A minibinder for an actinomycete acyl carrier protein

The target, an acyl carrier protein from Actinomycetes: MGLGVPSRDEVAQQFERLLSGAVGRDVVDRWAGRFFVEDVDVADPVVWRALGRLYGIDLLDGPGGEYLHGLDQVAEWLSELRAGDGRL

The starting design, a 94-residue minibinder: SVKEYFQELFKANGGDPEALKKLVVHYALDASESLNVEEYLKLLDEIEDIVEEILESVLDEEEAEKYFKEIKALLKMFAKQHKKEMKALEKANQ

Structure prediction before any mutation:
């Protein structure tokens, strides 16, 4: 057991840092990917889904180098994550 | 189609096998919101076949098998999660 399950607040911080530009997409992708590479049981489906959205946040949509998911989508996902815990 | 999704986005990401893993996760997540267990498992089997074909087209046998094993583990993880969530939903409705 090398990796603990992040809380909703810890995942939300990753979304916030990504949106503010404090961390790059590659850093967030690597952080989230650890939970899928290692045998981690994520009991909270809201957290599970949020991690999966961050894993691959650096994916491209085409040869032009545009991201598959823009920052407007990232903001929407953060809103969905917060709604699961009752915060707005 | 499912095959076109993976082929087009794999190419868009430079044919990187690591990107293929991430694409599997994103697609499996989106599909889990609308499919029952039977439909979902059938989709995951289809993804498995598509991914195997893609990997074999761009990698040698040994490297393709390495990535395919990793992706099968991801698909098993999503199958397990979906069964758990649908069972919990069933129980909540009793």
């Amino acid at each position: 057991m090398g990796l603990g399950v992040p809380s909703r607040d810890e995942v939300a911080q990753q979304f916030e840092r990504l949106l503010s530009g404090a961390v790059g997409r590659d850093v967030v992708d690597r952080w989230a990917g650890r939970f899928f590479v290692e045998d981690v049981d994520v009991a909270d489906p809201v957290v599970w889904r949020a991690l999966g959205r961050l894993y691959g946040i650096d994916l491209l949509d085409g040869p032009g180098g545009e991201y598959l998911h823009g920052l407007d989508q990232v903001a929407e996902w953060l809103s969905e994550l917060r709604a699961g815990d009752g915060r707005l | 189609s499912v095959k076109e999704y993976f082929q087009e986005l794999f190419k868009a990401n430079g044919g990187d096998p690591e990107a293929l893993k991430k694409l599997v996760v994103h697609y499996a997540l989106d599909a889990s919101e609308s499919l029952n267990v039977e439909e979902y498992l059938k989709l995951l089997d289809e993804i498995e076949d598509i991914v195997e074909e893609i990997l074999e087209s761009v990698l040698d046998e040994e490297e393709a098998e390495k990535y395919f094993k990793e992706i099968k583990a991801l698909l098993k993880m999503f199958a397990k999660q979906h069964k758990k969530e649908m069972k919990a939903l069933e129980k909540a409705n009793q």

The site spanned a helical face of the target, including F36, W48, R49, G52 and R53, and a loop region running from Y55 to H69. Binder helix 1 met the loop, helix 4 lay against the helical face, and helix 2 touched both. Structures and outcomes alike were computed, and no binding was measured. Every substitution was in the binder, and each mutant was built on, and compared with, the best design so far.

The first mutant was L9M + N13D + E85P. L9 had rested against target D61 and L68, N13 had hydrogen-bonded to the target's L60 backbone, and E85 had touched target P45 and paired with R49. It was inferior by the score. D13 kept its contacts, but M9 lost D61 and P85 held nothing steadily. Proline, lacking a backbone NH, may also have disturbed helix 4.

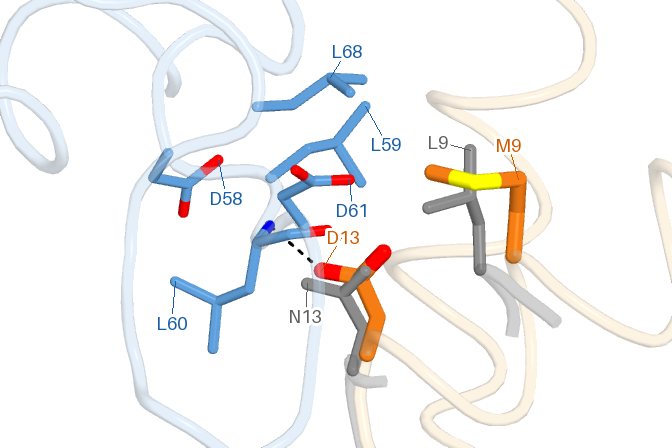
N13D and L9M are shown near target L60, D61 and L68, with old side chains gray, new ones orange and target residues blue. Only one of the repeated predictions is pictured each time, with dashes for its possible hydrogen bonds; the discussion ignores those that don't recur across predictions.

Next came A12G + K22E. A12 had touched target G62, while K22, on helix 2, had lain along target Y55, G56 and L59 and formed salt bridges with D29 and D58. By the score, this mutant was far inferior. It could not be placed reliably on the target, plausibly because glutamate was repelled by the two aspartates.

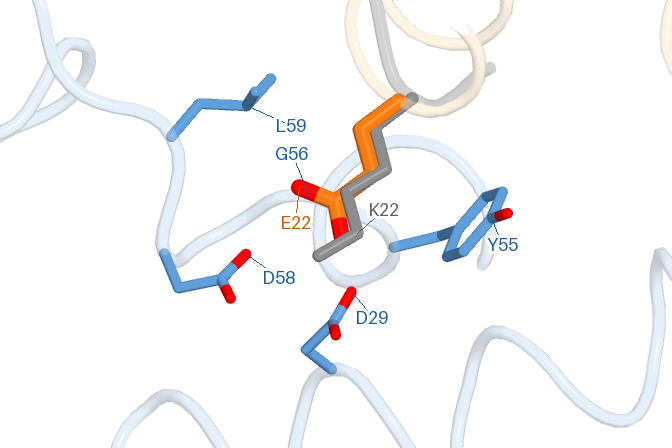
K22E is laid onto the earlier design's pose beside target D29, Y55 and D58.

K22Y + L23I + F78Y changed the same lysine, its neighbor against target L59, and a helix 4 ring against target F36 and W48. The result was far inferior. Y22 hydrogen-bonded to D29 but could form neither salt bridge, I23 kept L59, and Y78 lost F36. The missing positive charge was a likely contributor.

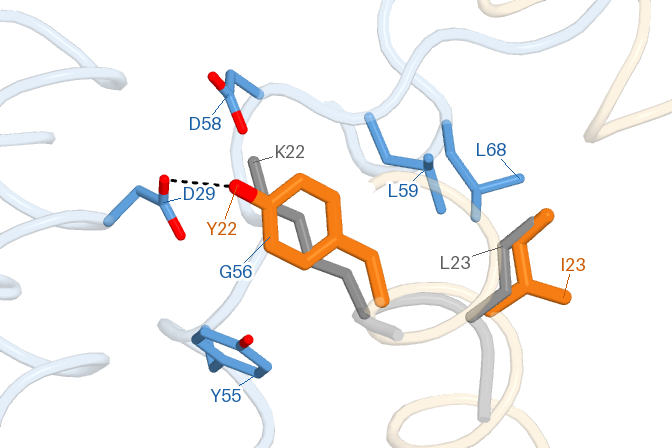
K22Y and L23I appear with target D29, D58 and L59.

I54L + K80R altered residues on helices 3 and 4 that had made no lasting contact with the target. This mutant was superior by the score and became the best design so far. L54 still made none, but R80 formed a salt bridge with target D39. Arginine's longer reach probably helped, although the substitutions were not tested apart.

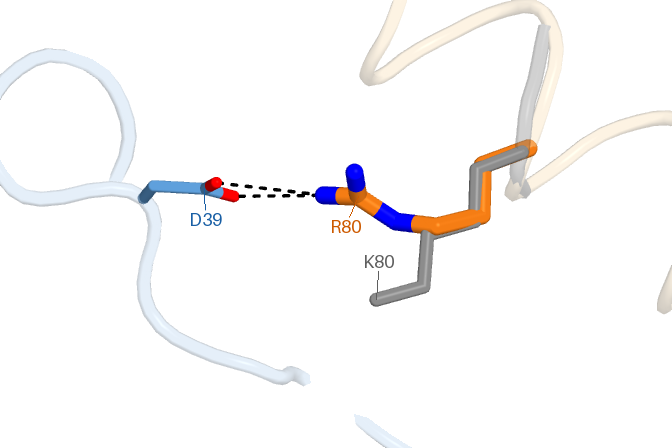
K80R is shown beside target D39.

In A12S + L23F + L74M, the old residues had touched target G62, L59 and F36, respectively. The combination proved inferior. S12 hydrogen-bonded to the G62 backbone and F23 added target L68, but M74 only grazed F36, and binder L29 lost target R53. The gains may not have repaid the disturbed packing.

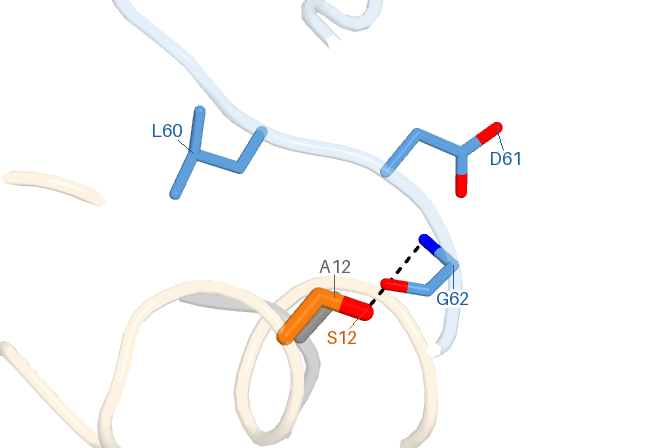
A12S appears alongside target L60, D61 and G62.

L9K + D49S + K84R followed. L9 had leaned on target D61 and L68, D49 on helix 3 had no steady partner, and K84 had paired with target D41. Superior by the score, this mutant became the best design so far, carrying I54L + K80R along. K9 made a salt bridge to D61 and a hydrogen bond to its backbone, while R84 kept D41 and added target A43. Binder V25 also reached target F36. A positive side chain plausibly suited D61 better than leucine, though no single substitution could be credited.

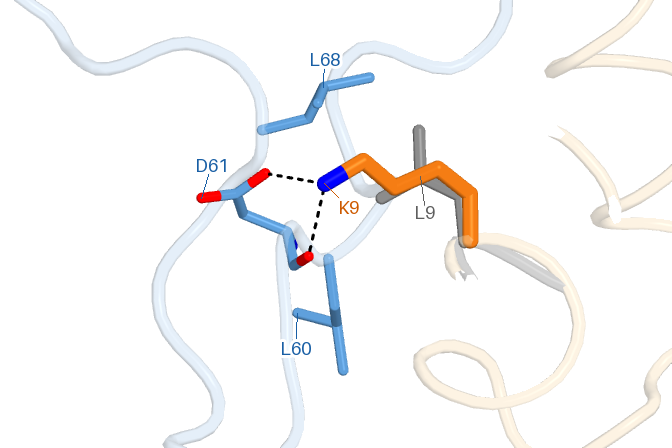
L9K is shown with target L60, D61 and L68.

I50A + E56K changed two helix 3 residues with no stable target contact. The mutant was about level by the score and was not kept. Neither new residue engaged the target, consistent with this helix lying outside the interface.

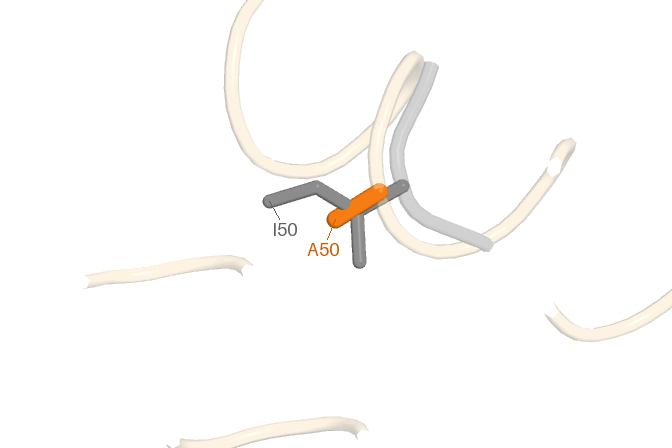
I50A is shown with no target residue close enough to draw.

The next mutant was H26Q + M77Y + F78V. H26, on helix 2, had hydrogen-bonded to the target backbone at G52 and Y55 while nestling among R53, G56, L59 and H69. M77 and F78 had both covered target F36 and W48. It came out inferior. Q26 and Y77 added hydrogen bonds, but the histidine's packing disappeared and V78 lost F36. Extra hydrogen bonds, which compete with water, apparently did not replace a close fit.

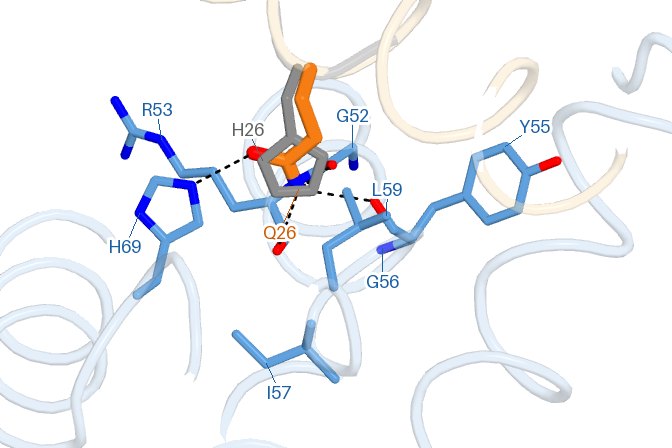
H26Q appears among target G52, R53, Y55 and H69.

Before L29Y + Q81L + E85Y, L29 had lain on target R49 and G52, Q81 had touched target W48 and hydrogen-bonded to the V42 backbone, and E85 had met target P45. The score placed this mutant as far inferior. Y29 kept its partners, but L81 and Y85 contacted target L88 instead. Binder M77 lost target F36 and D39, and binder E33 lost its salt bridge to target R53, suggesting a shifted interface.

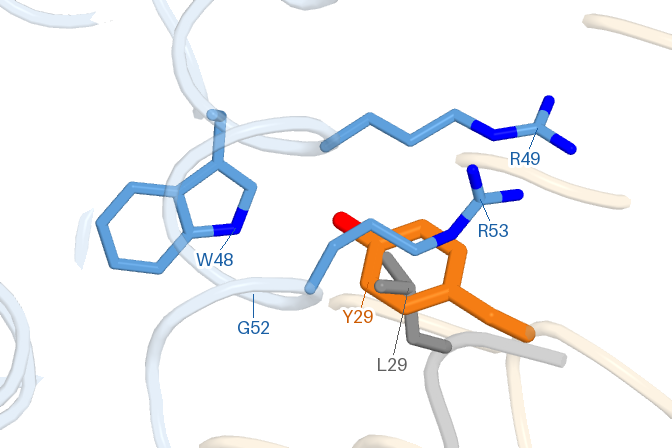
L29Y is shown near target W48, R49, G52 and R53.

F78Y + R84I replaced the ring against target F36 and W48 and the arginine at target D41 and A43. This pair was inferior by the score. Y78 only brushed its partners, I84 had none, and binder R80 lost target D39. A hydroxyl in a nonpolar patch and the lost charge may both have loosened helix 4.

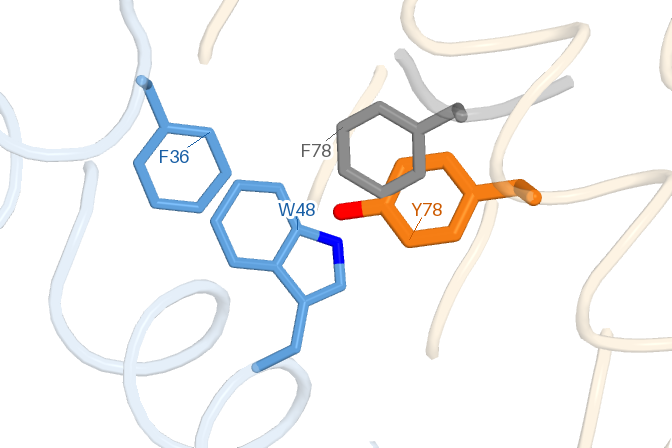
F78Y appears beside target F36 and W48.

K22M + L29H + S32T lay wholly on helix 2, where K22 had bridged target D29 and D58, L29 had covered target R49 and G52, and S32 had skimmed R49. It was far inferior. M22 preserved the lysine's packing without its salt bridges, H29 lost G52, and T32 had no steady contact. Shape alone seemed insufficient at position 22.

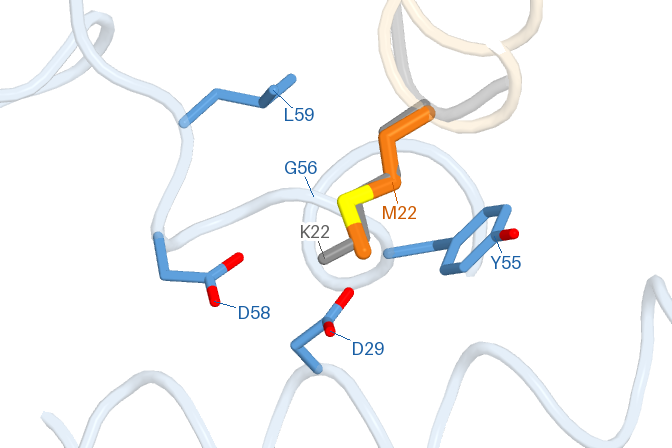
K22M is shown with target D29, Y55 and D58.

K9F + K22I + V25I replaced the lysines paired with target D61, D29 and D58, plus a valine against target F36, G52 and Y55. The mutant was inferior by a wide margin. F9 touched only target L68, I22 kept just target G56 and L59, and I25 lost F36. Binder A12 and N13 also let go of the loop, whose acidic residues probably favored charged partners.

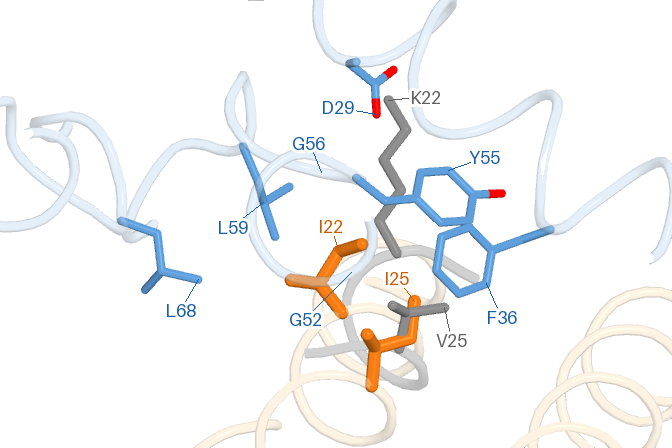
K22I and V25I appear near target D29, F36, Y55 and L59.

K22Y + L29R + S32A revisited the lysine between target D29 and D58 and the two residues beside target R49. It was far inferior by the score. No trustworthy placement emerged, so contacts could not explain the result, though lost salt bridges and repulsion between binder R29 and target R49 were plausible causes.

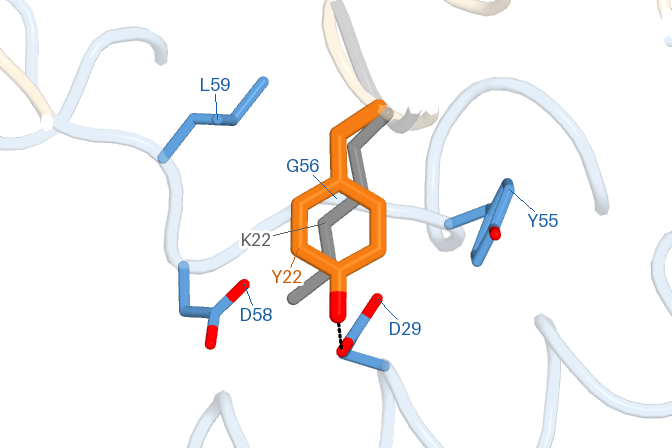
K22Y is shown beside target D29, Y55 and D58.

K22Y + H26S + L29E changed successive turns of helix 2, which had held the target's aspartate pair, its G52 and Y55 backbone, and R49. This too was far inferior. E29 gained a salt bridge to R49 and S26 hydrogen-bonded to target H69, but Y22 reached neither aspartate and the histidine's backbone bonds vanished. Those losses likely outweighed the gains.

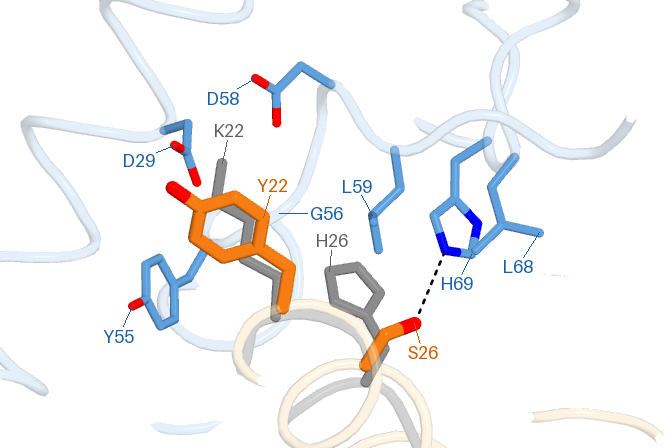
K22Y and H26S appear with target D29, Y55, D58 and H69.

In A19L + R84K + L89A, A19 and L89 had lightly touched target L59 and L88, respectively, and R84 had paired with target D41. By the score, the mutant was far inferior. L19 settled against L59, but K84 scarcely reached D41, A89 had no partner, and binder V25 and L74 lost target F36. Lysine had bridged to D41 in an earlier design, so R84K alone was an unconvincing explanation.

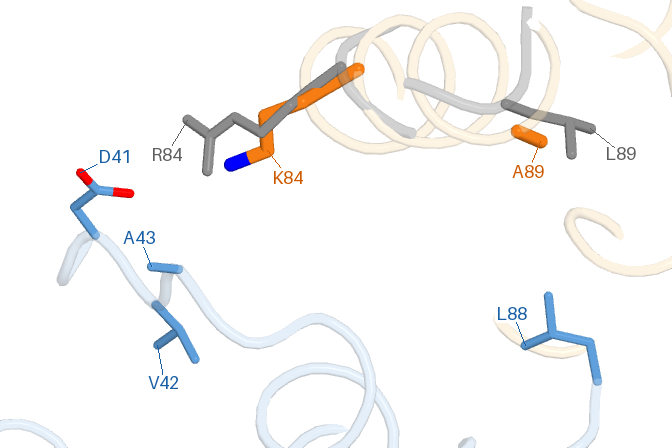
R84K and L89A are shown near target D41, A43 and L88.

N13L + E85K replaced the asparagine bonded to the target's L60 backbone and the glutamate against target P45. The outcome was inferior. L13 touched target L59, but its side chain could not hydrogen-bond, and K85 found no steady partner, perhaps repelled by target R49.

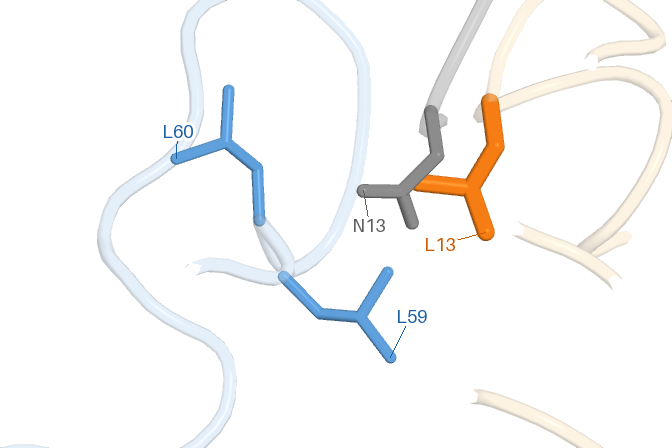
N13L appears beside target L59 and L60.

The best design overall carried L9K + D49S + I54L + K80R + K84R. It was superior to the start by the score, and its interface was confidently predicted.

Its sequence: SVKEYFQEKFKANGGDPEALKKLVVHYALDASESLNVEEYLKLLDEIESIVEELLESVLDEEEAEKYFKEIKALLKMFARQHKREMKALEKANQ

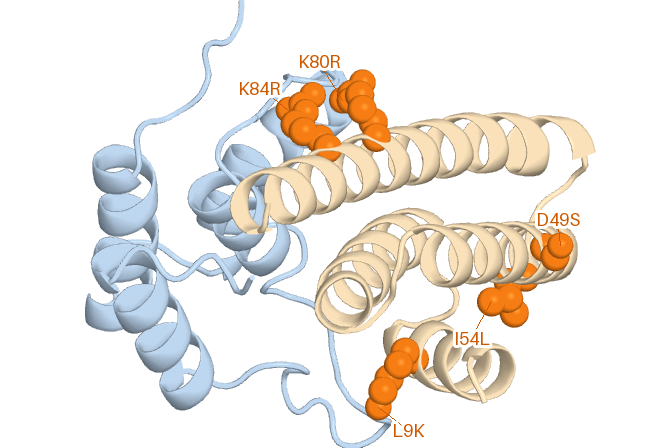
The final complex shows the target in pale blue and the binder in pale orange, with side chains that differ from the start as orange spheres.

Because substitutions always came in groups, the lessons for single positions remained inferences. The predictions favored positive binder side chains opposite the target's aspartates: K22 at D29 and D58, K9 at D61, R80 at D39 and R84 at D41. The case for K22 was strongest, since every mutant that replaced it, whether with an acidic, aromatic or aliphatic residue, was far inferior.

Between those charges, the predictions favored a close fit. Binder H26 combined packing with backbone hydrogen bonds, the amides N13 and Q81 held the target backbone, and E33 paired with target R49 and R53. Nonpolar binder residues V25, L74, M77 and F78 covered the target's F36 and W48 patch, while L29 lay over target R49 and G52. The changes to avoid, by these predictions, were removing the charge at binder position 22, shrinking H26, shrinking F78 or giving it a hydroxyl, and replacing L29 or E85, even when the mutant gained new contacts in exchange.